User: The target is a Toll/interleukin-1 receptor domain-containing protein from Chloroflexota, possibly just one domain of it.

Target sequence: MPNLPTESIFISYSRRDKEAMQKIAFFLRDQGFKVWVDNEKLIPGTAAWEQSIEDALKRAFAVIVILSPDSKNSEWVRREITYADQFNKRVFPVLIKGDEDDSLPLRLVTRQYVDLRTDEDAGLTALRAAIDFYIEKNKPWK

Starting minibinder, 69 residues: SKEDVRRIIELYIELARLLKEMGASKEEIDALEDLAIGAVQTAAKNPEYAKRVIEQLEKRIEEAKKELQ

A model of the two together, with the target as the first chain:
């Protein structure tokens, strides 16, 4: 009987990958997780946008980064990964299109990614499993 | 199958708990997490692989339990 974290999962994505973000967010919310996504009303790079992103990242228990050629080329996704690292957040890379060369940022090459490119059900199952493992490994033992 | 995949992650979590009790470092547990993600993705697509991984994990867990006794 799982007691899910009360903190949100932050999803970092390129706005060109909105459909993939919506599928992943829906899946996680259907599983009972709180999910934070940028509401698109703020212009990226502005002080209001940066404050909103920073506050959400600080409050998140984990971060998902949706990987594609578009997200690798996004200054804003790159900044969010940097902030996640600074706040010591676990980052789950989720590859939705492209390949490792054109979609996987150097900061994330050392961690196993979740692959949604060819078998979405297998990938979403692995994503849930990754989150479950992370939650369980951080619980006090005993 | 979905049942096999669920079993695999349960076994990986149990192994992580045992290895931590045996003194495994954070880096070792992170590596185990990465192995679990990869194994689950493969097992979801390959039932024979799933059964083999379950067998190997069960054996490794039994060995770890004996070391803790």
């Amino acid at each position: 009987m799982p007691n899910l974290p009360t903190e949100s999962i932050f999803i970092s994505y390129s706005r060109r990958d909105k459909e993939a973000m919506q599928k992943i967010a829906f899946f996680l919310r259907d599983q009972g997780f709180k999910v934070w996504v940028d509401n698109e009303k703020l212009i990226p790079g502005t002080a209001a946008w940066e404050q909103s992103i920073e506050d959400a990242l600080k409050r998140a228990f984990a971060v998902i980064v949706i990987l594609s050629p578009d997200s690798k080329n996004s200054e804003w996704v790159r900044r969010e990964i940097t902030y996640a690292d600074q706040f010591n957040k676990r980052v789950f890379p989720v590859l939705i299109k492209g390949d490792e060369d054109d979609s996987l940022p150097l900061r994330l090459v050392t961690r196993q990614y979740v692959d949604l490119r060819t078998d979405e059900d297998a990938g979403l199952t692995a994503l849930r499993a990754a989150i479950d493992f992370y939650i369980e490994k951080n619980k006090p033992w005993k | 199958s979905k049942e096999d995949v669920r079993r695999i992650i349960e076994l990986y979590i149990e192994l992580a708990r045992l290895l931590k009790e045996m003194g495994a470092s954070k880096e070792e547990i992170d590596a185990l997490e990465d192995l679990a993600i990869g194994a689950v993705q493969t097992a979801a697509k390959n039932p024979e692989y799933a059964k083999r991984v379950i067998e190997q994990l069960e054996k490794r867990i039994e060995e770890a339990k004996k070391e803790l006794q």

Where does the binder sit?

Expert: Its first two helices lie against the target's helix around A122 to K137 and nearby loops carrying R90, R111 to D115 and W141. All structures and binding changes here are computed, and none is confirmed by measurement.

User: In binder helix 1, V5 touches the target's T125; in helix 2, K45 grazes the target's T118 and D119. Does V5M/K45I bring stronger predicted binding than the starting design?

Expert: Yes, stronger binding is predicted, and this candidate becomes the template. M5 reaches the target's A122, T125 and A126, while I45 makes no lasting contact. Methionine's longer nonpolar chain may cover these small residues better, but neither change is tested alone.

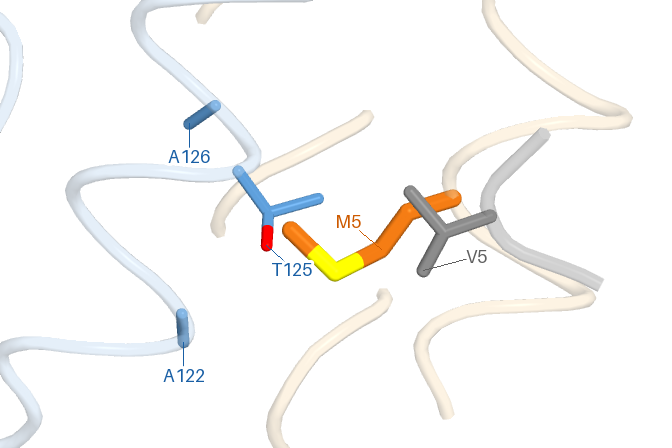
V5M beside target A122, T125 and A126, with the old side chain gray, the new one orange and target residues blue. Dashes in these pictures mark polar contacts in a single prediction; only those that persist from model to model count as bonds in the text.

User: Binder R17, in helix 1, forms a salt bridge with the target's E136 and rests against W141. Quick question: does R17E make the modelled binding better?

Expert: No, it is predicted to bind far worse. E17 puts a negative charge near E136, probably turning attraction into repulsion, and the W141 contact disappears.

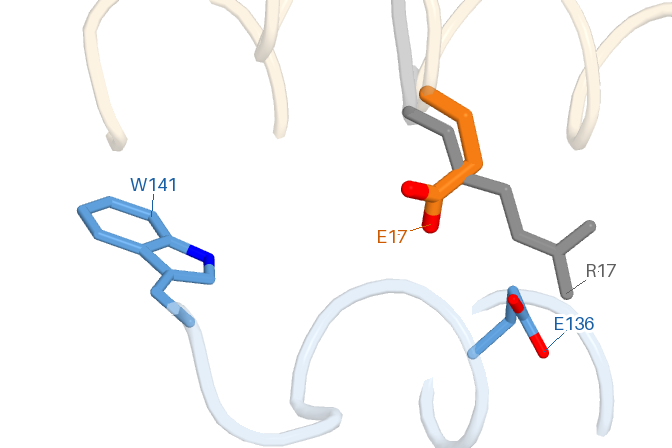
R17E with target E136 and W141.

User: Binder I9, also in helix 1, touches the target's A129 and F133. Would I9V count as affinity-maturing in the predictions?

Expert: No, predicted affinity erodes sharply. V9 keeps A129 but loses F133, and binder M5 loses A122 and A126. Valine, one carbon smaller, seems too short to span this nonpolar patch.

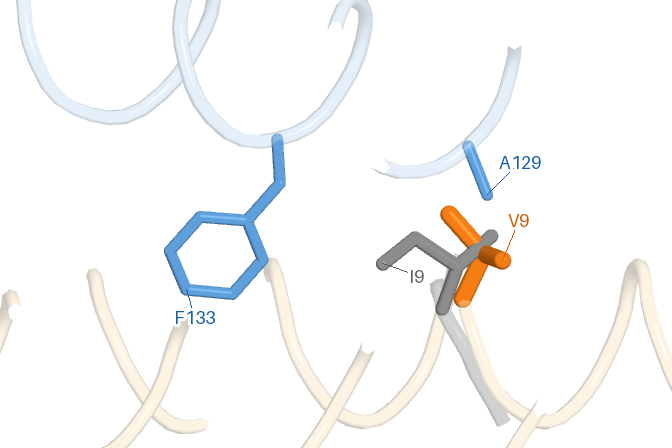
I9V with target A129 and F133.

User: Binder Q41, in helix 2, hydrogen-bonds to the target backbone at Y113 and D115 and touches V114 and A126. Would swapping the template for Q41M improve our predicted hit?

Expert: No, it is a predicted setback. M41 lies against Q112, Y113, V114, A126 and A130, but the binder repositions and M5 loses its patch. The added packing apparently cannot replace the hydrogen bonds of glutamine's amide.

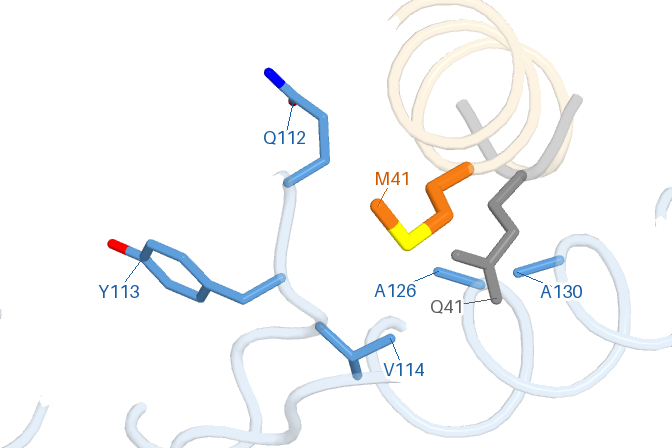
Q41M near target Y113, V114 and A126, with the old binder laid onto the new pose.

User: Binder K20, in helix 1, hydrogen-bonds to the backbone of the target's K137 and touches W141. Does K20E improve predicted binding?

Expert: No, it makes predicted binding much worse. E20 forms a salt bridge with K137, but lysine's contacts vanish, as does binder D30's bridge to K137. The new acid may simply compete for an existing partner.

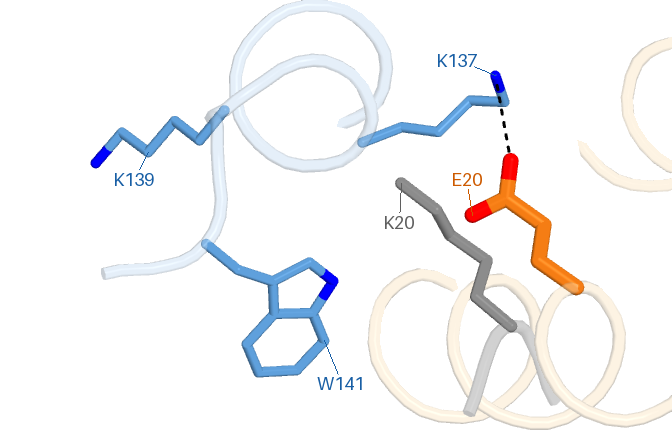
K20E with target K137, K139 and W141.

User: Binder I13, in helix 1, touches the target's F133 and E136, and R17 pairs with E136. Is I13K/R17E expected to bind more strongly than the template?

Expert: No, predicted binding weakens greatly. K13 only brushes D132, E17 sits near the like-charged E136, and binder I9 and Y12 lose F133. R17E is already damaging alone, so lysine's share is unclear here.

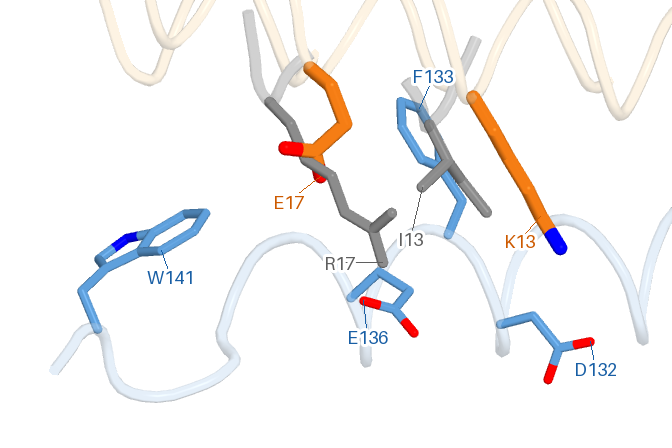
I13K/R17E with target D132, F133, E136 and W141.

User: Binder R17 bridges to the target's E136, and Q41 bonds to the backbone at Y113 and D115. Does R17E/Q41M make the computed binding better?

Expert: No, it is predicted to bind worse. The binder moves, M41 makes the same contacts as with Q41M alone, and E17 has no stable partner. The drop is milder than for R17E alone, perhaps because the move eases repulsion from E136.

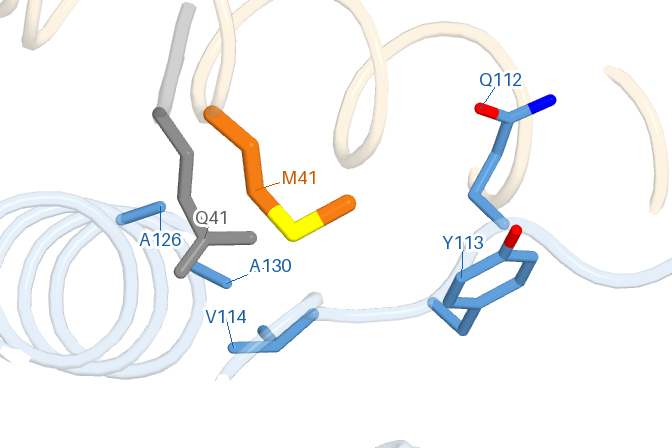
Q41M in this candidate near target Y113, V114 and A126, with the old binder laid onto the new pose.

User: In binder helix 1, Y12 leans on the target's F133. In helix 2, D34 forms salt bridges with the target's R90 and R111 and touches Q112. Would Y12L/D34A mature predicted affinity?

Expert: No, predicted affinity falls steeply. L12 scarcely reaches F133, A34 only skims Q112, and binder I9 loses F133 too. Losing either the aromatic packing or the charge pairing could explain it.

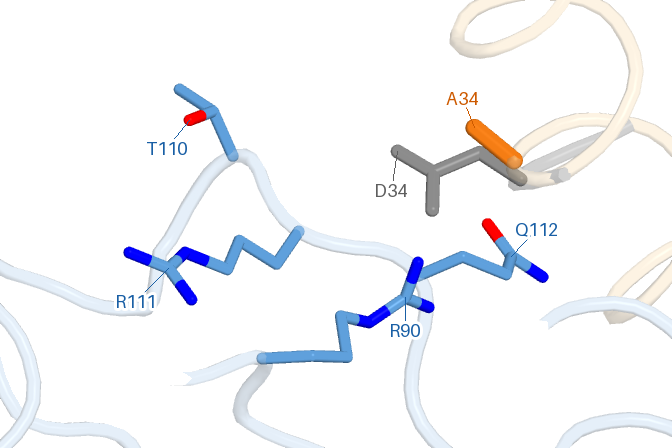
D34A with target R90, T110, R111 and Q112.

User: Binder I13 touches the target's F133 and E136, while L19, in the same helix, has no regular target contact. Would I13K/L19H be a predicted improvement on the template?

Expert: No, it is a major predicted setback. The binder settles differently, with K13 against K137 and W141 and hydrogen-bonded to the K139 backbone. H19 stays out of contact, and M5 loses its patch. These new contacts apparently do not compensate for the lost ones.

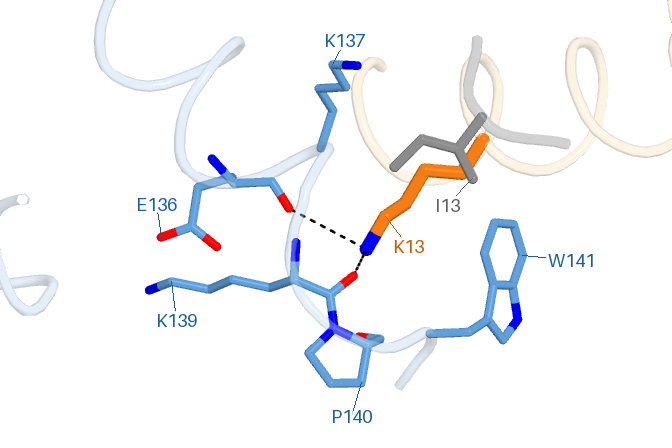
I13K near target K137, K139 and W141, with the old binder laid onto the new pose.

User: Take binder I13 alone, against the target's F133 and E136. Does I13K improve predicted binding?

Expert: No, predicted binding is much worse. The model cannot place this candidate reliably, so its contacts are uncertain. Still, every K13 candidate fares badly, suggesting that a charged side chain suits the spot beside F133 poorly, despite the acids nearby.

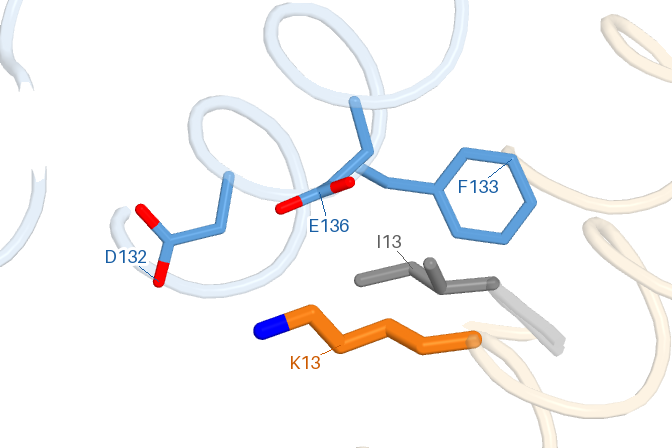
I13K with target D132, F133 and E136.

User: Binder Q41 reaches the target backbone at Y113 and D115. Does Q41T give stronger predicted binding than the template?

Expert: No, predicted binding weakens substantially. T41 only grazes Y113, V114, D115 and A126. Threonine is polar but probably too short; together with Q41M, this suggests the position needs both reach and hydrogen bonding.

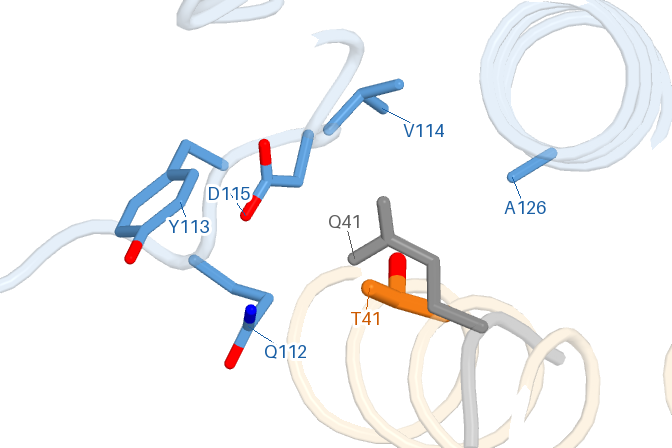
Q41T with target Y113, V114, D115 and A126.

User: In binder helix 1, I9 touches the target's A129 and F133, and A16 also meets F133. Does I9K/A16Y make the modelled binding better?

Expert: No, it is predicted to bind far worse. K9 keeps F133 but loses A129, and Y16 contacts F133, K137 and W141. The binder is displaced and M5 loses its patch. Either a charge on a nonpolar surface or a bulky ring replacing alanine could be responsible.

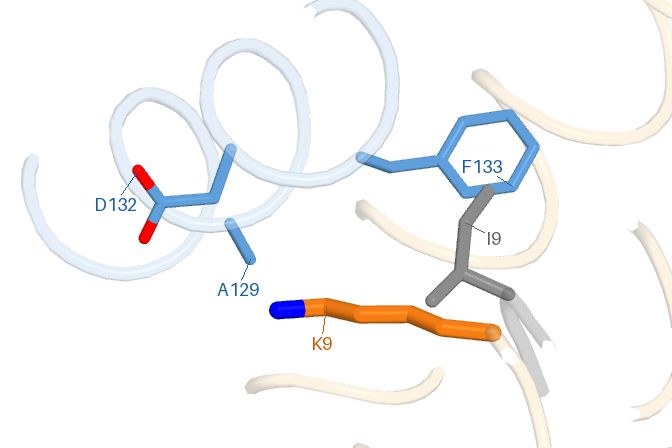
I9K near target A129, D132 and F133, with the old binder laid onto the new pose.

User: Binder I54, in helix 3, makes no consistent contact with the target. Would I54V be affinity-maturing in the predictions?

Expert: Yes, predicted affinity matures, and this candidate becomes the template. V54 also stays off the target, but binder R17 gains a hydrogen bond to the E136 backbone and contact with K139, while binder L18 meets W141. The smaller side chain may let the helices settle differently, though its own contacts do not explain the gain.

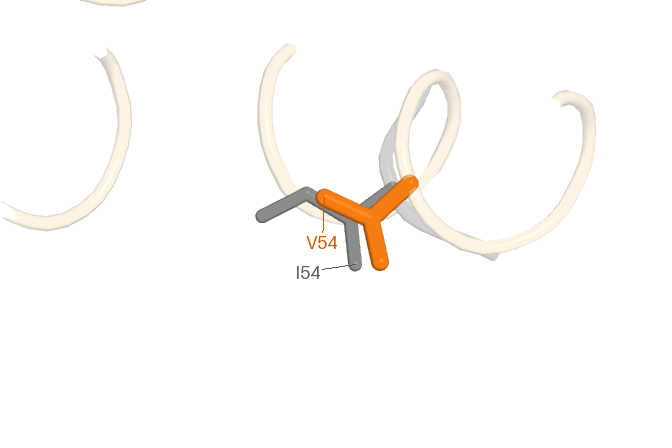
I54V, with no target residue close enough to be drawn.

User: Binder M5 covers the target's A122, T125 and A126, and I13 now touches D132, F133 and E136. Would swapping the template for M5S/I13V improve our predicted hit?

Expert: No, it is a large predicted setback. S5 just brushes T125, V13 keeps F133 and E136 but loses D132, and binder L18 loses W141. Both changes remove nonpolar bulk, plausibly loosening the fit, but their effects cannot be separated.

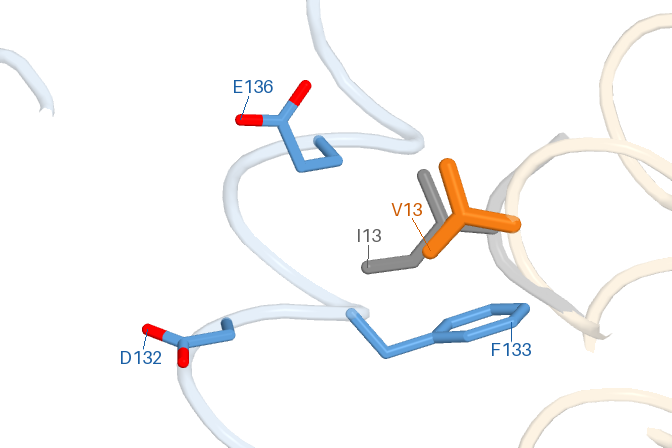
I13V with target D132, F133 and E136.

User: With binder I13 lying against the target's D132, F133 and E136, does I13P improve predicted binding?

Expert: No, it makes predicted binding far worse. P13 hardly meets F133, the binder shifts, and M5 and I9 lose contacts. Proline lacks the backbone NH a helix relies on, so it probably distorts helix 1 as well as removing packing.

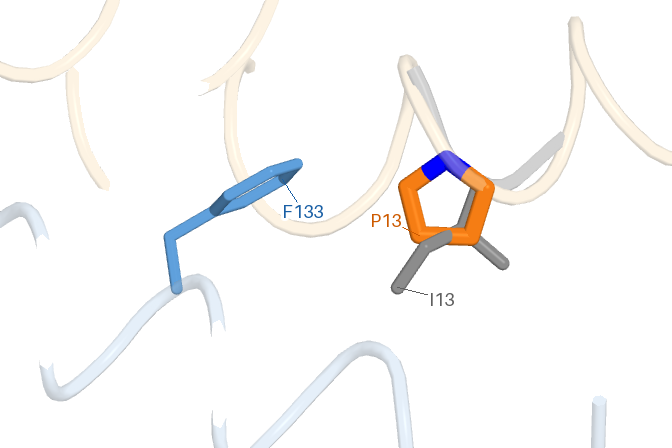
I13P near target F133, with the old binder laid onto the new pose.

User: Binder R17 bonds to the target's E136 and touches K139 and W141. Binder E33, in helix 2, forms salt bridges with the target's R90, R111 and K137 and touches F133. Does R17P/E33Q bring stronger predicted binding?

Expert: No, predicted binding weakens severely. P17 loses hold of the target. Q33 touches R90, F92, Y134 and K137 and hydrogen-bonds to the A130 backbone, but forms no salt bridges. Lost charge pairing and proline strain are both plausible causes.

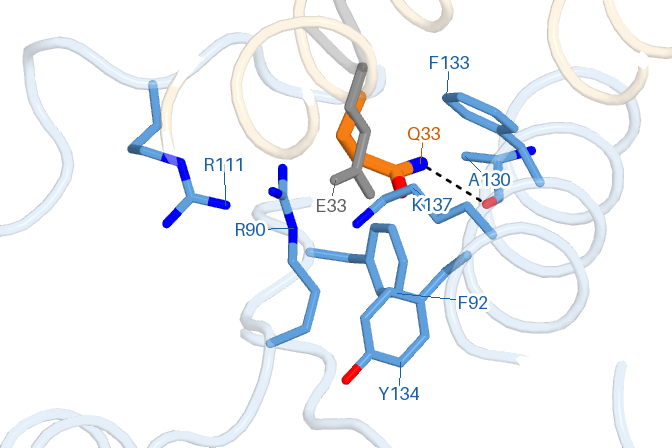
E33Q with target R90, F92, R111, A130, Y134 and K137.

User: Binder L18, in helix 1, and L68, in helix 3, both rest against the target's W141. Does L18D/L68D make the computed binding better?

Expert: No, it is predicted to bind much worse. Neither aspartate keeps contact, and binder R17 and K20 lose interactions too. Short, charged side chains are probably poor partners for tryptophan's ring, though neither change is isolated.

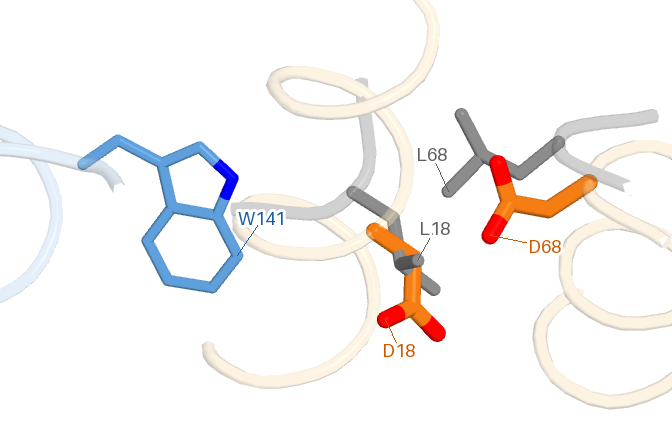
L18D/L68D with target W141.

User: Which design comes out best overall?

Expert: The template carrying V5M/K45I/I54V. It is predicted to bind far better than the starting design, with a confidently modelled interface.

Final sequence: SKEDMRRIIELYIELARLLKEMGASKEEIDALEDLAIGAVQTAAINPEYAKRVVEQLEKRIEEAKKELQ

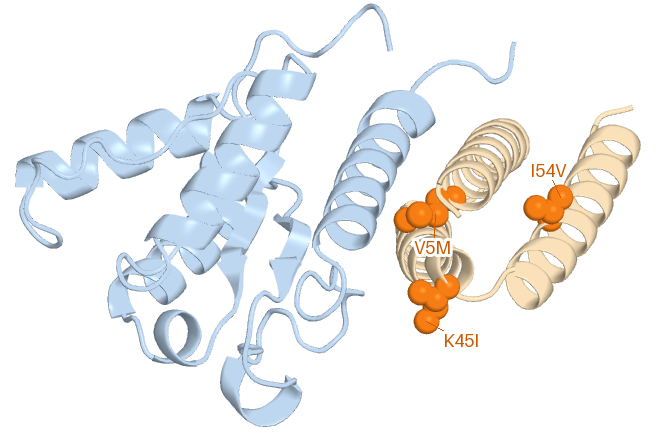
The final complex, with the target pale blue, the binder pale orange and side chains that differ from the start as orange spheres.

User: What does this target want from a binder?

Expert: The predictions favor nonpolar coverage of its helix: binder I9, Y12, I13, A16, L32 and A36 around the target's F133, and M5 over A122, T125 and A126. They also favor leucines at binder 18 and 68 beside W141, and valine at 54, away from the interface.

Around that core, they favor binder R17 opposite E136, K20 at the K137 backbone, and Q41 reaching the backbone of Y113 and D115. Acidic binder residues D30, E33 and D34 complement the target's R90, R111 and K137. The evidence for positions 5, 12, 16, 18, 33, 34 and 68 comes only from paired changes, and 30, 32 and 36 are untested.

The predictions disfavor acids at binder 17 or 20, lysine at 13, proline in helix 1, a shorter side chain at 9, and replacements at 41 that give up its backbone hydrogen bonds.